# Refining a nanobody against a MarR family regulator

A leucine near the end of a target helix sits where the nanobody's CDR1 and CDR3 loops meet. It belongs to a MarR family transcriptional regulator from Halobacteria, which also offers CDR3 a strand to pair with.

Target sequence: MSTSERRLTVPNEIASPQAKLVYLAVHVTDEPTVTRLQQLLGLSKLTLLPLLASLDDRDLVRRTEDGYVGR

Starting nanobody: QVQLVESGGGLVQAGGSLRLSCAASGSISDILLMGWYRQAPGKQRELVAAINIFGNTNYADSVKGRFTISRGNAKNTVYLQMNSLSVEDTAVYYCAALAAQPTVTIRGGEDFNYWGQGTQVTVSS

The two are predicted to dock like this:
Amino acid sequence: MSTSERRLTVPNEIASPQAKLVYLAVHVTDEPTVTRLQQLLGLSKLTLLPLLASLDDRDLVRRTEDGYVGR
Amino acid sequence: QVQLVESGGGLVQAGGSLRLSCAASGSISDILLMGWYRQAPGKQRELVAAINIFGNTNYADSVKGRFTISRGNAKNTVYLQMNSLSVEDTAVYYCAALAAQPTVTIRGGEDFNYWGQGTQVTVSS
Repeated sequence: MSTSERRLTVPNEIASPQAKLVYLAVHVTDEPTVTRLQQLLGLSKLTLLPLLASLDDRDLVRRTEDGYVGR
Repeated sequence: QVQLVESGGGLVQAGGSLRLSCAASGSISDILLMGWYRQAPGKQRELVAAINIFGNTNYADSVKGRFTISRGNAKNTVYLQMNSLSVEDTAVYYCAALAAQPTVTIRGGEDFNYWGQGTQVTVSS
């Protein structure tokens, strides 16, 4: 995968700091699997999966076969 | 912008302890996660410990029970208390931060968007 540098505007509709944290982690992580995100963020699946689902519903991340990707 | 400055590295005997500090400056109210990585010669950089703004922590298996990450009262400082050090802990230790700002620059291949310059920890036997 090529090295890239990009600008990301954090959407204002993400009101929760916890949701912002997850959103950013998905965008900065090379392979944002659920396991990798748990390790990085120190969150359980019980906490992490609903946050990812909410962001996915709002088209801010997208579920992939093994994890997520930023939208 | 966030700037990170590590301190507290140095030479220590095996079995000893060190405490690393990382001071953040700039737009620090946007920091959501801080952590410590290390890189030994010839090895890839690895996450050692991380702490988020809610106090949740995570540790590499190799340091669990020996290292403790904590935050200072002002949210702009993190500490890594390293106990029971061994030669295998010798590395350059980096502070890192993930900060949410209206616009952020993201570089591929990095888990955090801000990095310090590193501090050397050397454990002698």

Numbering runs sequentially along each chain and follows no antibody scheme. All structures and shifts in binding are computed by a model that scores predicted interfaces; none is measured. Each step alters the parent, the best design so far, and its changes are discarded unless the variant is superior.

## Step 1: Gly108Pro

Gly108 in CDR3 shares a backbone hydrogen bond with target Ser4. Proline is superior by the score and is carried forward. It touches and hydrogen-bonds to target Thr3, while binder Gly109 loses its bond to target Asp30. The ring may help by stiffening the loop.

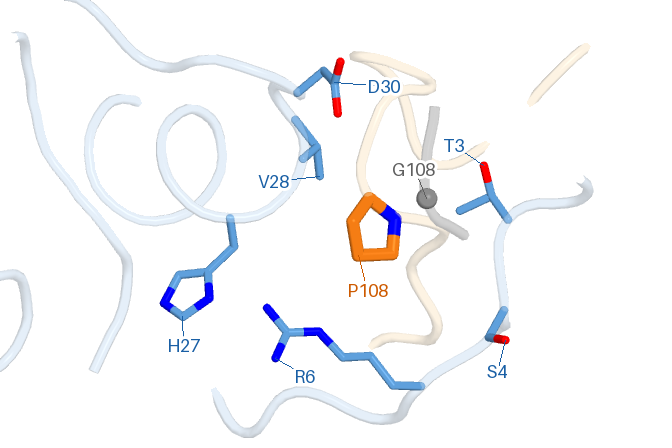
Gly108Pro near Thr3, Ser4 and Asp30, with the old side chain gray, the new one orange and these target residues blue. Throughout, dashed lines are the polar contacts of just the one model drawn; the text goes by what most predictions agree on, which may be fewer bonds.

## Step 2: Leu98Phe

CDR3's Leu98 rests against Leu24 and Val28 on a target helix. By the score, phenylalanine is far inferior. No reliable pose emerges, so it is only a guess that the ring is too bulky.

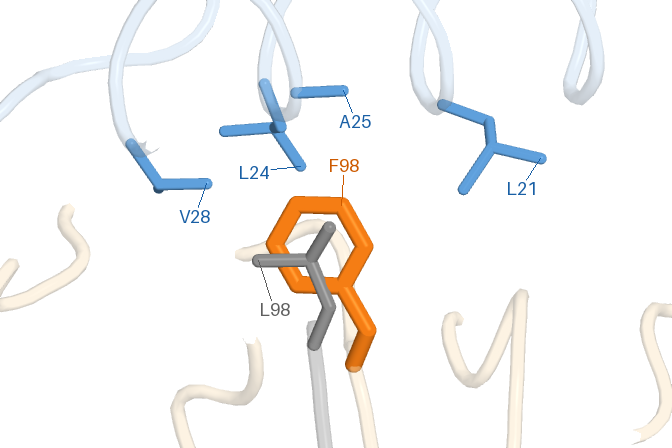
Leu98Phe beside target Leu21, Leu24, Ala25 and Val28.

## Step 3: Asp111Glu

In the parent, CDR3's Asp111 forms a salt bridge with target Arg36, bonds to the Val28 backbone and touches Leu40. Glutamate proves inferior by the score. It contacts target Val28 and Leu40 but loses both polar interactions, suggesting that the longer side chain misplaces its charge.

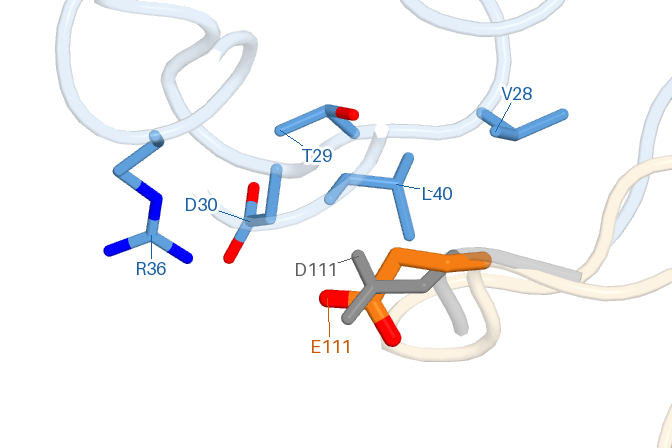
Asp111Glu with target Val28, Arg36 and Leu40.

## Step 4: Asp111Ser

The same aspartate, partner to target Arg36, Val28 and Leu40, becomes a small neutral residue. The variant is inferior by the score. Serine keeps only the Leu40 contact, so both the charge and the length of aspartate seem to matter.

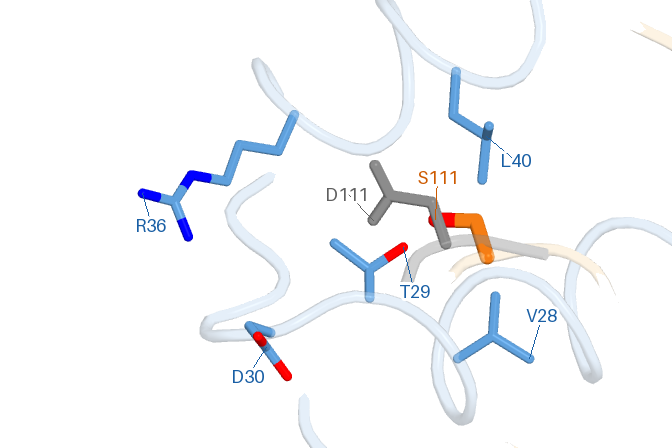
Asp111Ser with target Val28, Arg36 and Leu40.

## Step 5: Thr105Val

Thr105 in CDR3 lies against target Glu5. Valine comes out about level by the score, and the parent stays. The contact persists, which suggests that threonine's hydroxyl adds little.

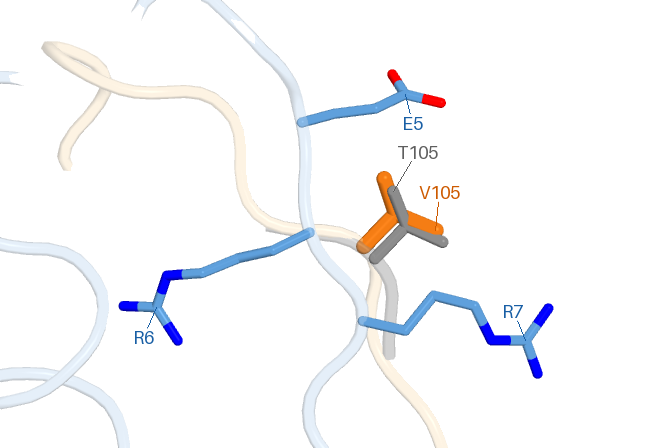
Thr105Val alongside target Glu5, Arg6 and Arg7.

## Step 6: Leu33Ser, Thr105Val and Asp111Glu

CDR1's Leu33 touches target Leu21 and Leu40, Thr105 meets target Glu5, and Asp111 pairs with target Arg36. Together the changes are inferior by the score. Val105 adds target Arg7, but Ser33 and Glu111 hold no stable contact. Asp111Glu is already unfavorable alone, so the cost of removing the leucine is unclear.

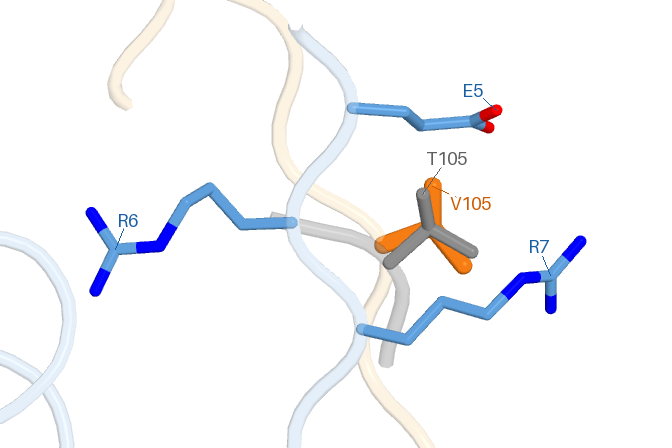
Thr105Val with target Glu5, Arg6 and Arg7.

## Step 7: Asn52Gly, Phe54His and Thr57His

In CDR2, Asn52 hydrogen-bonds to the backbone of target Leu41, Phe54 covers target Pro17 and Gln18, and Thr57 grazes target Gly42. The score rates this set far inferior. Gly52 has no lasting contact, His54 retains only Gln18, and His57 stays peripheral. The missing bond and reduced nonpolar cover are plausible causes, though neither is isolated.

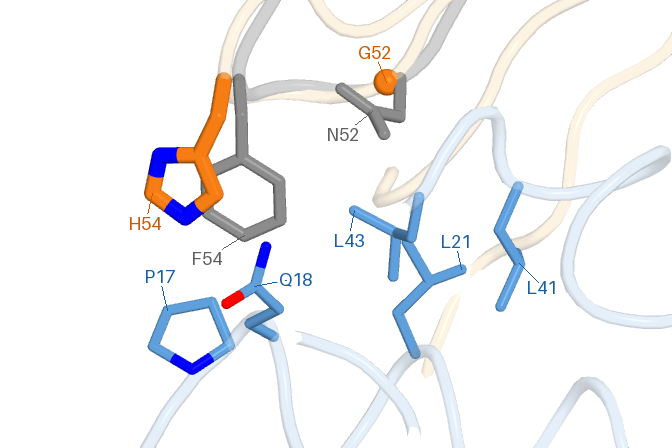
Phe54His and Asn52Gly near target Pro17, Gln18 and Leu41.

## Step 8: Pro102Ser, Ile106Val and Arg107Gly

Along CDR3, Pro102 and Ile106 make backbone bonds to target Val10 and Arg6 respectively, and Arg107 forms a salt bridge with target Glu5. The result is far inferior by the score. The complex cannot be modelled with confidence; perhaps smaller, more flexible residues undermine the strand pairing.

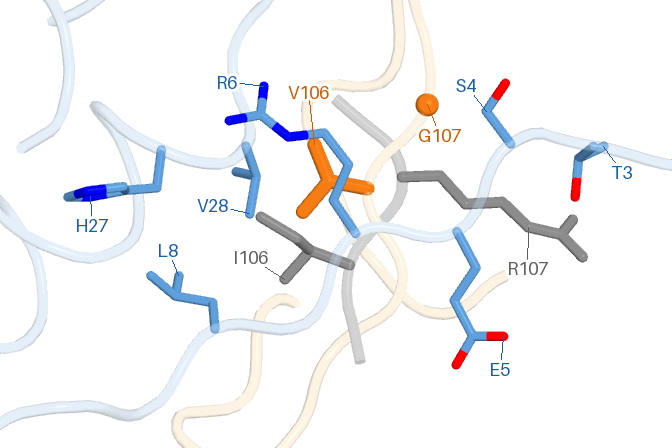
Ile106Val and Arg107Gly near target Glu5, Arg6, Leu8 and His27.

## Step 9: Leu98Trp

Tryptophan replaces the leucine facing target Leu24 and Val28. It is far inferior by the score and yields no trustworthy pose. Taken with phenylalanine, this suggests little room for aromatic rings against the helix.

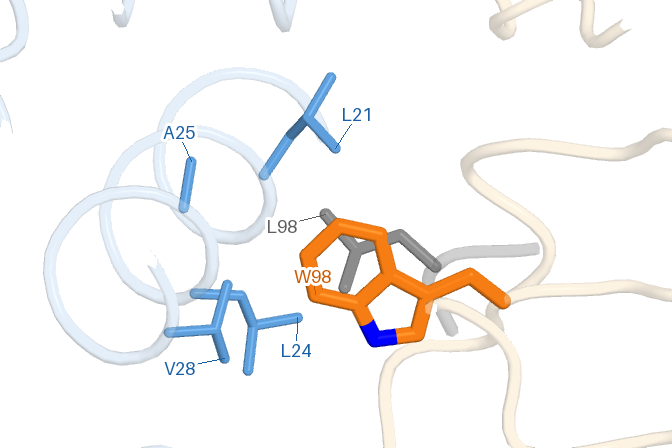
Leu98Trp beside target Leu21, Leu24, Ala25 and Val28.

## Step 10: Leu98Ile, Ile106Thr and Pro108Ala

Leu98 contacts target Leu24 and Val28, Ile106 nestles among target Arg6, Leu8, His27 and Val28, and Pro108 meets target Thr3. By the score, the combination is inferior. Ile98 shifts toward target Leu21 and Ala25, and Ala108 loses the Thr3 hydrogen bond. Thr106 keeps its backbone bond but packs only against Val28. That thinner packing may contribute, as may either other change.

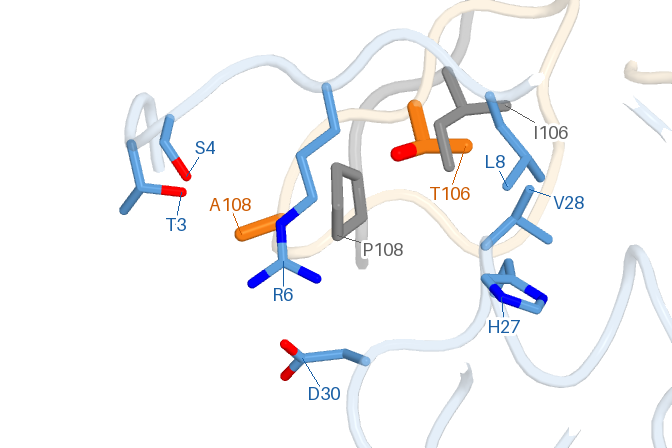
Ile106Thr and Pro108Ala with target Thr3, Arg6, His27 and Val28.

## Step 11: Leu32Thr

Leu32 in CDR1 leans on target Lys20 and Leu21. This single change is far inferior by the score, leaving no dependable pose. Threonine is probably too short and polar to cover that patch of helix.

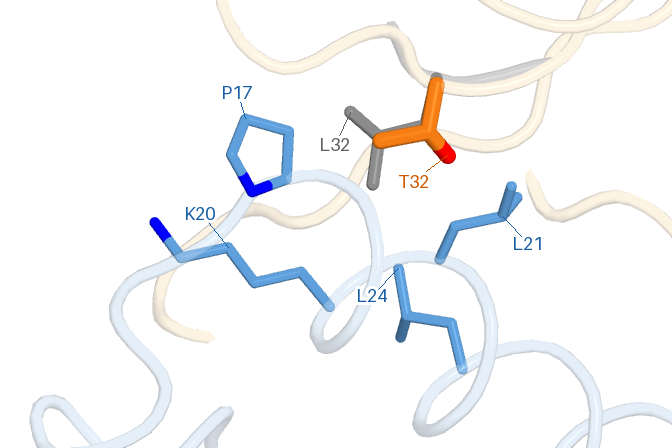
Leu32Thr near target Pro17, Lys20, Leu21 and Leu24.

## Step 12: Val104Trp

CDR3's Val104 both touches target Leu8 and pairs with its backbone. The score places tryptophan as far inferior. Its pose is uncertain, but so large a ring may not fit between the target's strand and helix.

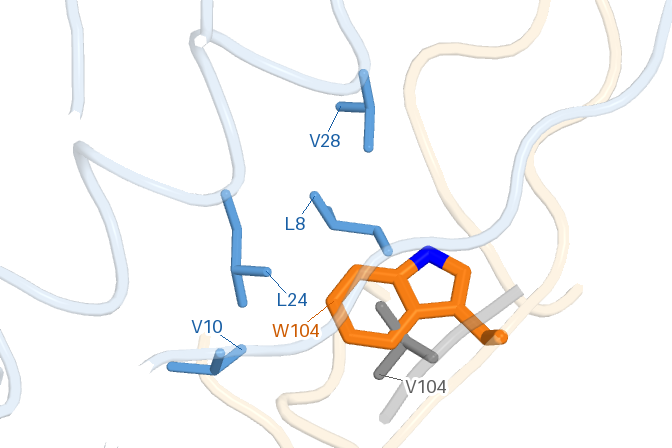
Val104Trp among target Leu8, Val10, Leu24 and Val28.

## Step 13: Pro102Trp

Pro102 bonds through its backbone to target Val10. With tryptophan here, the design is far inferior by the score. The bond disappears and Trp102 merely brushes target Leu8. Proline likely holds the loop in a shape suited to pairing.

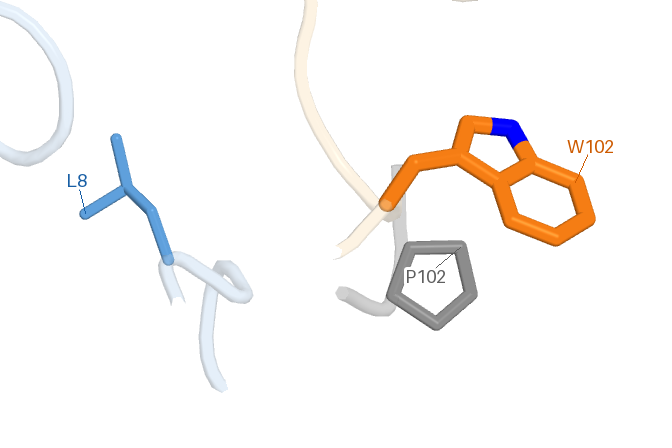
Pro102Trp near target Leu8, with the old binder laid onto the new pose.

## Step 14: Ala50Val

Ala50 in CDR2 scarcely reaches target Leu40. Valine is superior by the score and joins the parent. It packs against Leu40, and binder Leu33 gains contact with target Leu41. The added methyl groups appear to fill a nonpolar gap.

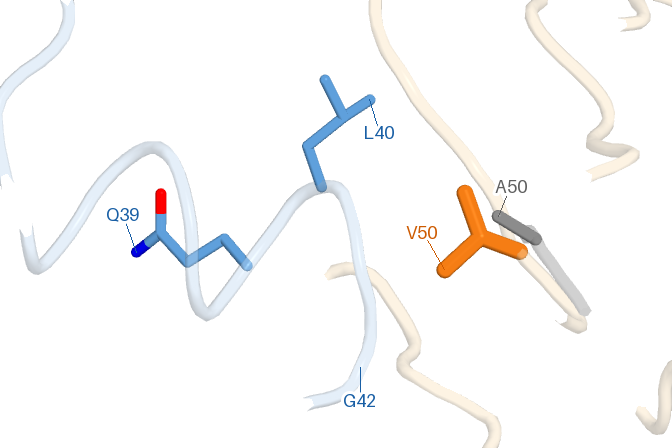
Ala50Val beside target Gln39, Leu40 and Gly42.

## Step 15: Val50Ala, Ala99Ser and Glu110Ala

Val50 sits on target Leu40; in CDR3, Ala99 skims target Leu24 and Glu110 bonds to the backbone of target Val28. This variant is inferior by the score. Positions 99 and 110 keep their contacts, whereas Ala50 hardly reaches Leu40. Given step 14, the reversal is the likeliest cause.

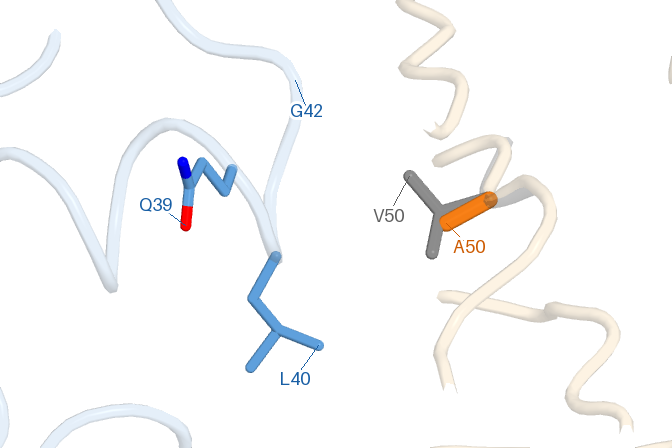
Val50Ala beside target Gln39, Leu40 and Gly42.

## Step 16: Thr57Asn, Thr105Tyr and Ile106Trp

Thr57 grazes target Gly42, Thr105 touches target Glu5, and Ile106 spans target Arg6, Leu8, His27 and Val28. The trio is superior by the score, and all three changes are kept. Both aromatics preserve those contacts and add target Arg7, while Asn57 remains marginal. Binder Gly109 regains its bond to target Asp30, though Leu98 loses some packing. Broader cover of the strand may explain the gain, but no single change can be credited.

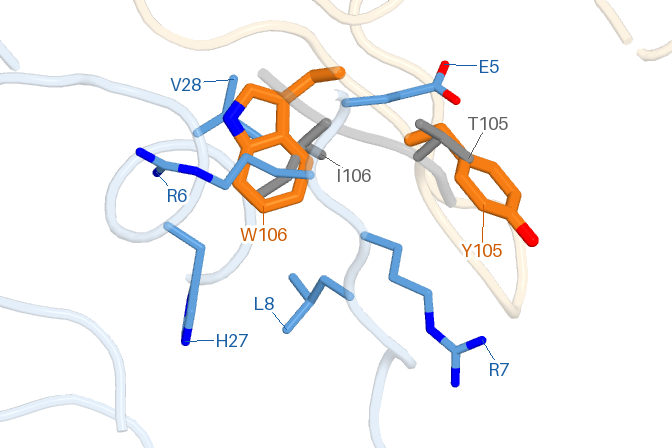
Ile106Trp and Thr105Tyr with target Glu5, Arg6, Arg7, Leu8 and His27.

## Step 17: Leu33Val, Gly109Ser and Asp111Ser

Leu33 contacts target Leu21, Leu40 and Leu41, CDR3's Gly109 bonds to target Asp30, and Asp111 pairs with target Arg36. By the score, the outcome is far inferior. Ser109 adds a hydrogen bond to Asp30, but Val33 reaches only Leu21 and the salt bridge is gone. These losses presumably outweigh the new bond.

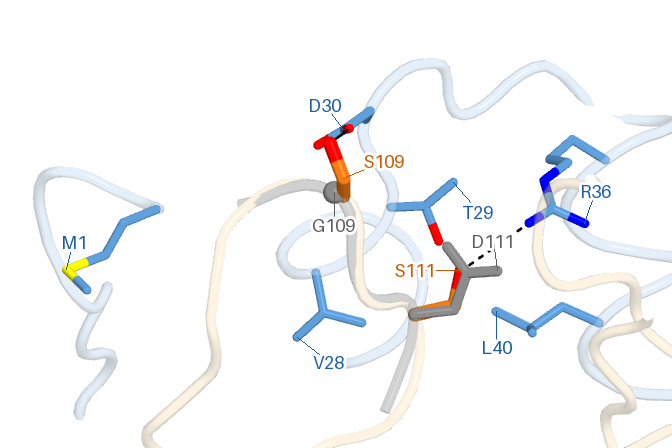
Asp111Ser and Gly109Ser near target Asp30, Arg36 and Leu40.

## Step 18: Leu32Met, Asn58Tyr and Trp106Gly

Leu32 lies on target Lys20 and Leu21, CDR2's Asn58 bonds to the backbone of target Gln39, and Trp106 bridges the target's strand and helix. The design is far inferior by the score. Met32 adds target Pro17, Tyr58 trades its bond for packing, and Gly106 loses both its packing and its backbone bond. Removing the indole is a likely cause, though it is not tested alone.

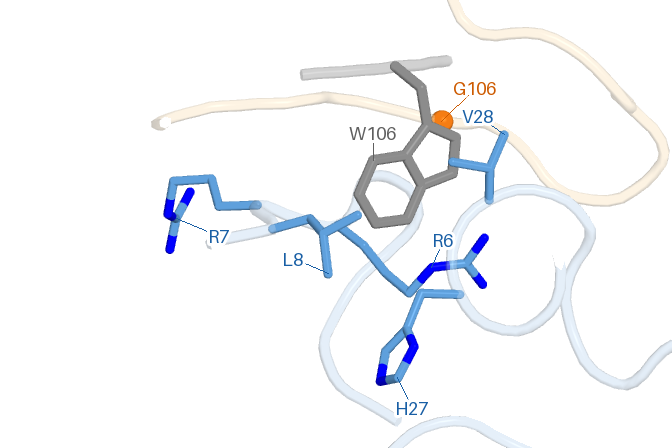
Trp106Gly with target Arg6, Arg7, Leu8, His27 and Val28.

## The resulting design

The best design comes from step 16 and carries Ala50Val, Thr57Asn, Thr105Tyr, Ile106Trp and Gly108Pro. It is far superior to the start by the score, with a confidently predicted interface in which Pro108 now rests on target Arg6.

Final nanobody: QVQLVESGGGLVQAGGSLRLSCAASGSISDILLMGWYRQAPGKQRELVAVINIFGNNNYADSVKGRFTISRGNAKNTVYLQMNSLSVEDTAVYYCAALAAQPTVYWRPGEDFNYWGQGTQVTVSS

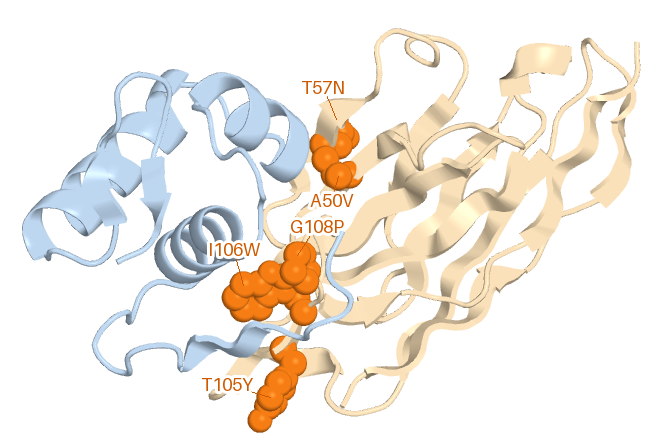
The whole final complex, with the target pale blue, the binder pale orange and side chains that differ from the start as orange spheres.

## What this target wants from a binder

The predictions favor close-fitting aliphatic side chains against the target's helices: Leu32 on target Lys20 and Leu21, Leu98 on target Leu24, and Leu33 and Val50 around target Leu40. Nearby, they favor Asp111 for its salt bridge to target Arg36. Evidence for keeping binder Leu33, Asn52 and Phe54 comes only from combined changes.

Along the target's strand, they favor backbone pairing through binder positions 102, 104 and 106, with proline at 102, compact valine at 104 and another proline at 108. Aromatics at 105 and 106 are supported as part of a set.

For predicted binding, the changes to avoid are aromatic rings at binder position 98, tryptophan at 102 or 104, threonine at 32, glutamate or serine at 111 and, less certainly, smaller side chains at 33 and 106.